The binder covers a mostly helical face of the acyl carrier protein from Mesomycoplasma hyorhinis, where exposed hydrophobic side chains lie among acidic ones and neighbouring loops form the rim.

Target sequence: MKKLIYDKLKSYSNKSIHDDSDIYSIGLDSLDFVELITELEEKYNIEITDEELLKAKTVKDVIDLVESKVKK

Starting nanobody: QVQLVESGGGSVQAGGSLRLSCAASGRFFLLFEMAWFRQAPGKERENVAVISHDGGSTYYAESVKGRFTISRDNAKNTVYLQMNSLKPEDTAVYYCAAKLPSEGLRTRPEDYDYWGQGTQVTVSS

Modelled complex:
């Protein structure tokens, strides 16, 4: 899942992307971000709340959030 | 999907007040920077005010500073524009807009990804 998320992020942005990158500073527009989250929810059959997304600041935070939902 | 619906427009006399509301339906509102824009006939759409996702930062166009106040109620998924001391030159269609956060607050229409359909404000002499 980490590789999948990175591959998707790189499809939206030409910037260097790392685990500690601020998710809002890597060049995603609002439509790309909504698409990413929706696709992850569909792929893994999970639901991510707006409150949970608000706490996710970095690329790693998004990965960890998705992983935590899948393992539940 | 994000949908924005403005309300509260109408006609007032100069010196009057109006409060506009922008209700967001769908997801992601807590993440959005929100803005009000306006467009008078024959003119370009211009920024009026911007508010950060947590309400901690605001920006106002020089023409409205001290008269207009942007605020948000995240529990109700709603952004407000309190417009005081209205002038005829404030007459326009007012639009609510949304985007994800960036470095600094943005004021150009092309920086915003989601838009409402607009609400008319008319200020008469």
């Amino acid at each position: 899942m980490k590789k999948l998320i990175y591959d998707k992020l790189k499809s939206y942005s030409n910037k260097s992307i790392h685990d500690d990158s601020d998710i809002y500073s890597i060049g995603l527009d609002s439509l790309d971000f909504v698409e990413l989250i929706t696709e992850l929810e569909e792929k893994y059959n999970i639901e991510i709340t707006d409150e949970e997304l608000l706490k996710a600041k970095t690329v790693k935070d998004v990965i960890d959030l998705v992983e935590s939902k899948v393992k539940k | 999907q994000v949908q924005l619906v403005e309300s509260g427009g109408g006609s007032v006399q100069a010196g009057g007040s109006l409060r506009l509301s922008c209700a967001a339906s769908g997801r992601f509102f807590l993440l959005f920077e929100m803005a009000w824009f306006r467009q008078a006939p024959g003119k370009e759409r211009e920024n009026v005010a911007v508010i950060s996702h947590d309400g901690g930062s605001t920006y106002y166009a020089e023409s409205v500073k001290g008269r207009f106040t942007i605020s948000r109620d995240n529990a109700k998924n709603t952004v407000y524009l309190q417009m005081n001391s209205l002038k005829p030159e404030d007459t326009a269609v007012y639009y609510c807009a949304a985007k994800l956060p960036s470095e600094g607050l943005r004021t150009r229409p092309e920086d915003y990804d989601y838009w409402g359909q607009g609400t008319q404000v008319t200020v008469s002499s």

Numbering runs sequentially along each chain, with no antibody scheme. Every structure and binding outcome here is computed; nothing has been measured. Each design is compared with the best so far, which I call the reference. Swaps are always in the binder.

The first design, F28Q in CDR1, is predicted to bind more weakly. F28 rests on target V34, I37 and L53, and its backbone hydrogen-bonds to target D50. With glutamine, no reliable complex emerges, suggesting that the starting binder depends on that nonpolar packing.

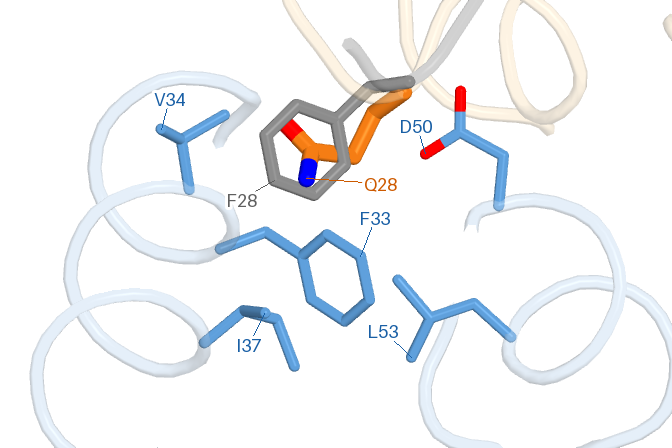
F28Q beside target F33, V34, I37, D50 and L53, with the old side chain gray, the new one orange and target residues blue. Here and below, any dashes link polar atoms that lie close in one sampled model; only those that persist from model to model count as bonds in the text.

Combining F28I with L30F also weakens predicted binding. Besides replacing the ring at 28, this alters the leucine lying against target D50 and E51. The placement becomes uncertain, and neither swap can be blamed alone.

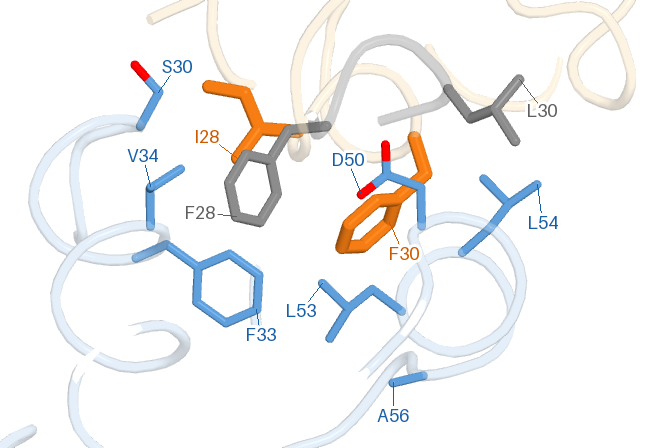
F28I and L30F near target F33, V34, D50, L53 and L54.

R27N with F28Y is predicted to bind more weakly. Binder R27 forms salt bridges with target E41 and D50 and hydrogen-bonds to the I48 backbone. Asparagine lacks its charge and reach, while tyrosine brings a hydroxyl to a nonpolar patch. Either could explain why the complex is no longer modelled reliably.

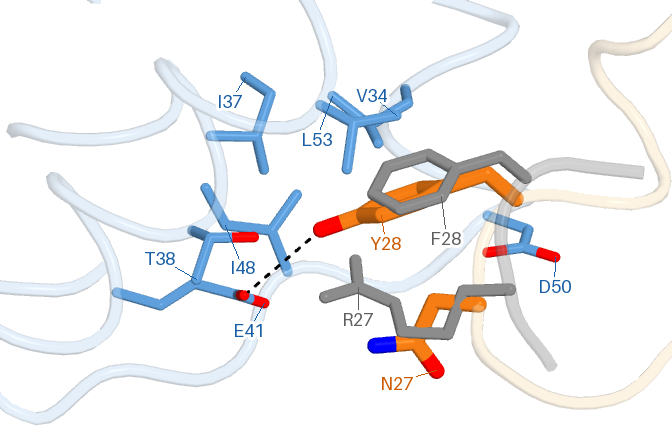
R27N and F28Y with target V34, I37, E41, I48, D50 and L53.

K99R, in CDR3, leaves predicted binding about the same. Both basic side chains only graze target S30. Binder P101 loses contact with target Y24, at no evident cost.

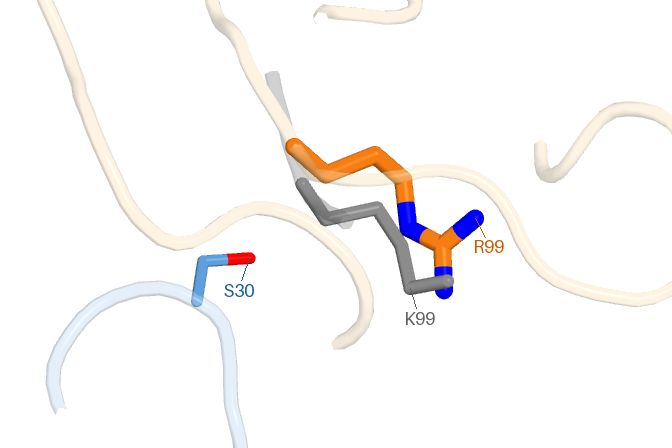
K99R beside target S30.

R106Q makes no real difference to predicted binding either. Neither side chain touches the target consistently, so this charge seems dispensable.

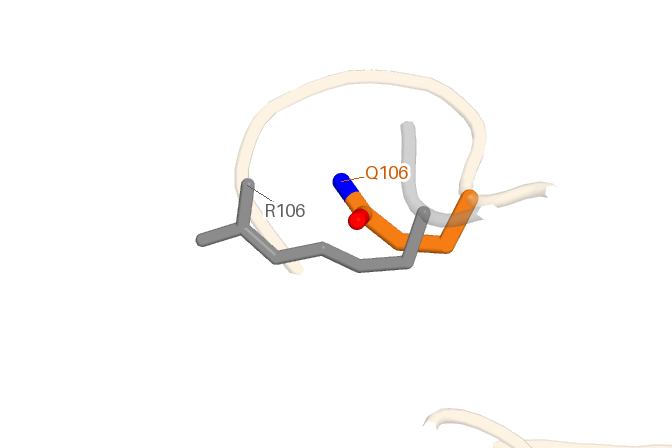
R106Q, with no target residue close enough to draw.

The design carrying F28H and L100W is predicted to bind more weakly. Binder L100 sits against target Y24, S30 and F33, with a backbone hydrogen bond to S30. Tryptophan may crowd that spot, or histidine may be too polar at 28; the uncertain structure cannot tell us.

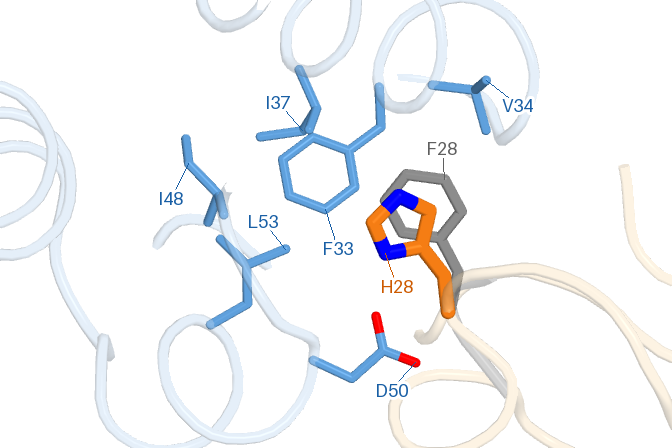
F28H among target F33, V34, I37, I48, D50 and L53.

R27F on its own weakens predicted binding. Phenylalanine cannot form arginine's salt bridges to target E41 and D50, and no dependable binding arrangement is found. This points to a need for positive charge there.

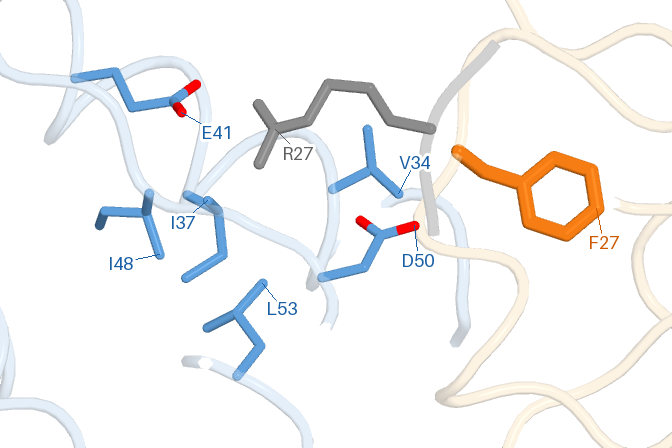
R27F near target I37, E41, I48 and D50.

With R27N and F29N, the binder is again predicted to bind more weakly, and its position is unresolved. Binder F29 only brushes target D50, so the missing arginine is the likelier cause, though F29 could help shape the loop.

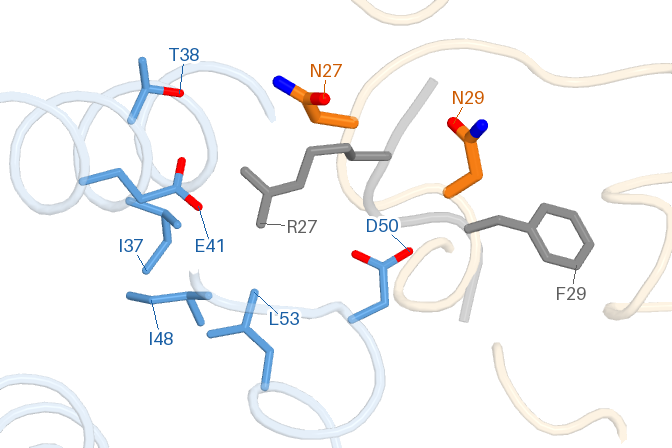
R27N and F29N near target T38, E41, I48 and D50.

P101M is predicted to bind more tightly and becomes the reference. Both residues lean on target Y24. Methionine's flexible side chain may fit the ring better, or removing proline may relax CDR3, but the contacts alone don't explain the gain.

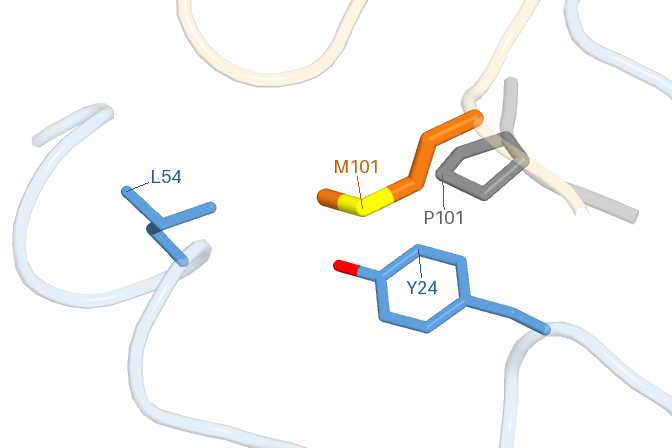
P101M with target Y24 and L54.

L31V plus Y114F leaves predicted binding essentially unchanged. The shorter valine keeps target L53 and L54 but no longer reaches F33. At 114, phenylalanine lies against target S30 and L31 as tyrosine does, so the hydroxyl appears unnecessary.

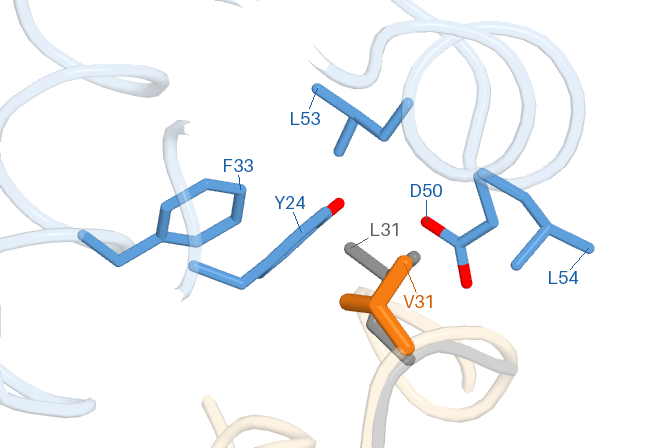
L31V facing target Y24, F33, D50, L53 and L54.

Pairing L100Y with Y114F gives a design predicted to bind more weakly. Both positions keep their partners, so the contacts offer no explanation. Since Y114F is tolerated in the previous pair, suspicion falls on the bulkier residue at 100.

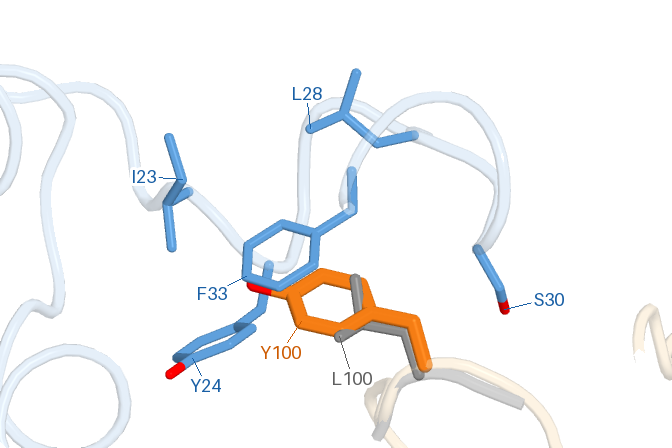
L100Y among target Y24, L28, S30 and F33.

M101P with T107L is predicted to bind more weakly. The restored proline loses methionine's contact with target Y24, and neither residue at 107 engages the target steadily. Undoing the earlier gain is the simplest reading.

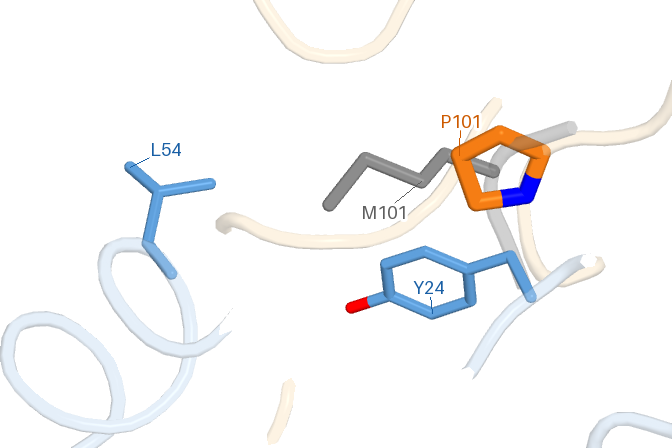
M101P near target Y24 and L54.

L31M together with Y114Q is predicted to bind more tightly, and both swaps join M101 in the reference. Methionine retains target F33, L53 and L54 while extending to Y24 and D50. Glutamine trades tyrosine's packing for a hydrogen bond to target S30.

The surroundings adjust too. Binder F32 now meets target S30, and binder L100 gains target L28 and D29 but loses its backbone hydrogen bond. Binder D113 stops packing against target S30. Better hydrophobic coverage and a polar partner for the serine are both plausible causes, and this design cannot separate them.

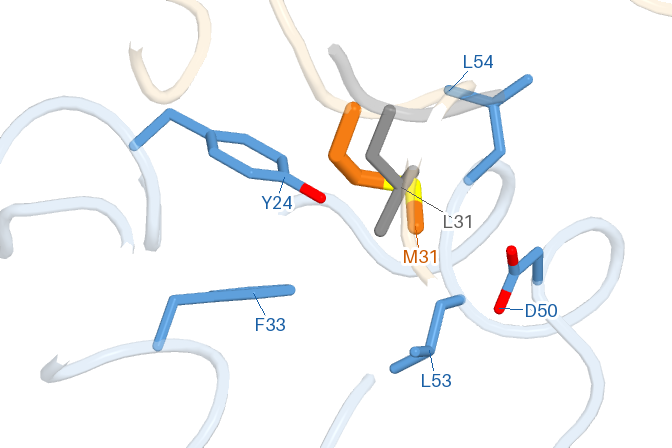
L31M with target Y24, F33, D50, L53 and L54.

F32W is predicted to bind about as tightly as the reference. The larger ring keeps target S30 and adds V34, and binder L30 gains target L54. However, binder R27 and M31 lose their interactions with target D50, so the changes may cancel.

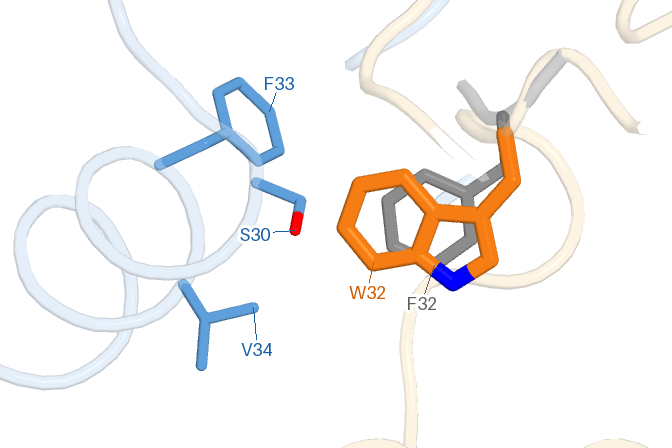
F32W beside target S30, F33 and V34.

L100Q is predicted to bind far more weakly. Leucine nestles among target Y24, L28, D29, S30 and F33, whereas the glutamine design has no trustworthy placement. A polar amide is probably a poor substitute between those rings and the target's leucine.

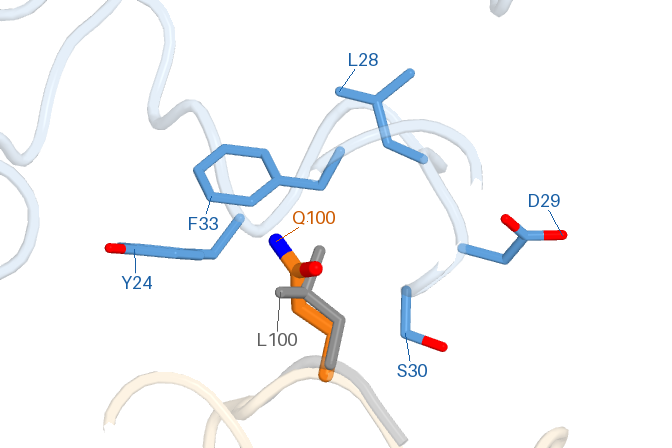
L100Q among target Y24, L28, D29, S30 and F33.

F28T has little effect on predicted binding. In this reference, F28 covers target F33, V34, I37, T38 and L53. Threonine keeps F33, V34 and the backbone hydrogen bond to D50, while binder R27 picks up target V34. The improved interface may depend less on this ring than the starting one does, although threonine is untested in that background.

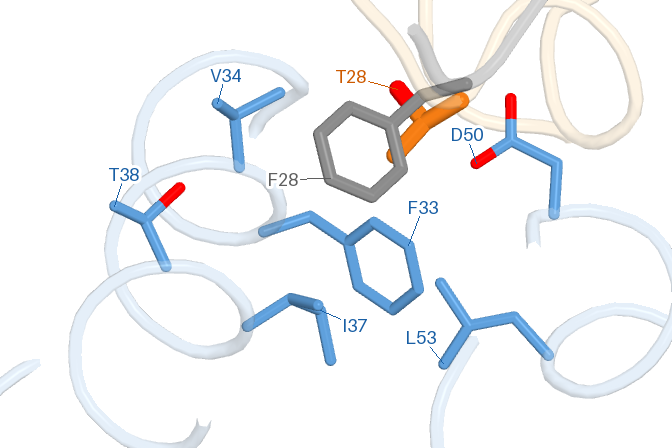
F28T near target F33, V34, I37, T38 and L53.

Predicted binding also holds steady with F28N. Asparagine gives up target I37, T38 and L53, keeps F33 and V34, and hydrogen-bonds to D50. Binder R27 loses its salt bridge to target D50 but settles against V34 and I37, perhaps compensating for the missing ring.

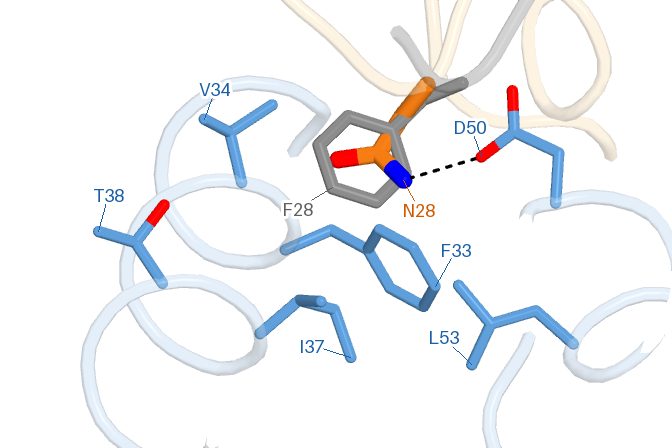
F28N near target F33, V34, I37 and D50.

M31F is predicted to bind more tightly and becomes the reference. Phenylalanine gives up target Y24 but keeps F33, D50, L53 and L54. Binder F28 loses its backbone hydrogen bond to target D50, and binder L30 leaves target E51. The gain therefore isn't explained by added contacts; a rigid ring may simply fit this hydrophobic patch better.

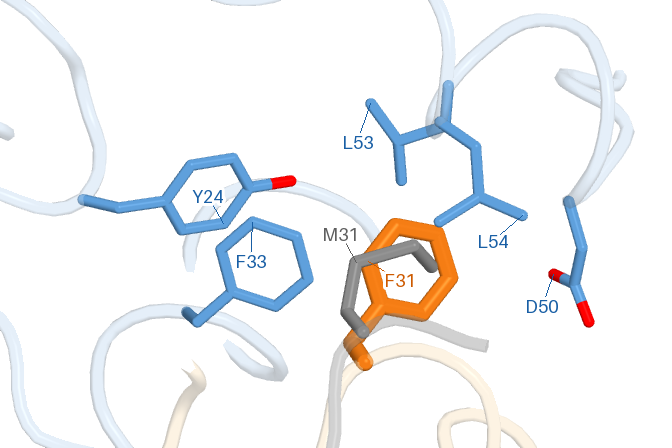
M31F with target Y24, F33, D50, L53 and L54.

The best design overall carries L31F, P101M and Y114Q. It is predicted to bind far more tightly than the start, with a confidently modelled interface.

Final sequence: QVQLVESGGGSVQAGGSLRLSCAASGRFFLFFEMAWFRQAPGKERENVAVISHDGGSTYYAESVKGRFTISRDNAKNTVYLQMNSLKPEDTAVYYCAAKLMSEGLRTRPEDYDQWGQGTQVTVSS

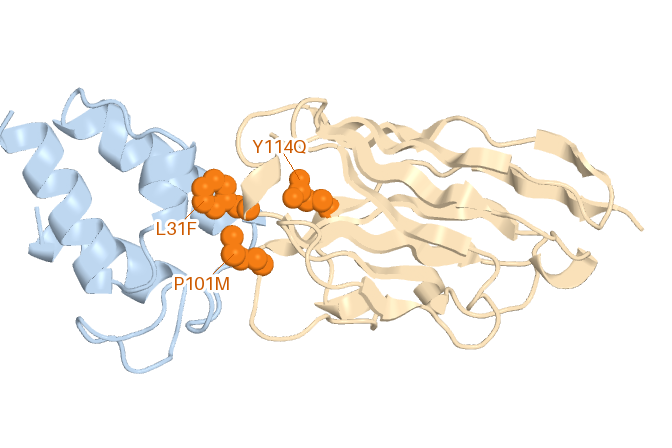
The final complex, with the target pale blue, the binder pale orange and side chains differing from the start as orange spheres.

For this target, the predictions favor a hydrophobic centre with polar partners at its edges. In CDR1, they favor arginine at 27 facing target E41 and D50, and phenylalanine at 31 against target F33, L53 and L54. Phenylalanine at 28 covers target V34 and I37; threonine or asparagine is tolerated there in the improved background, without a gain.

In CDR3, they favor leucine at 100 between target Y24 and F33, and methionine at 101 against Y24. Glutamine at 114 and aspartate at 113 hydrogen-bond to target S30, although the glutamine's benefit is never isolated and the aspartate sits near the like charge of target D29.

The swaps to avoid are those that remove the charge at 27, put glutamine or possibly a large ring at 100, or return proline to 101. Added contacts alone do not guarantee tighter predicted binding, so judge each side chain by how well it suits its neighbours.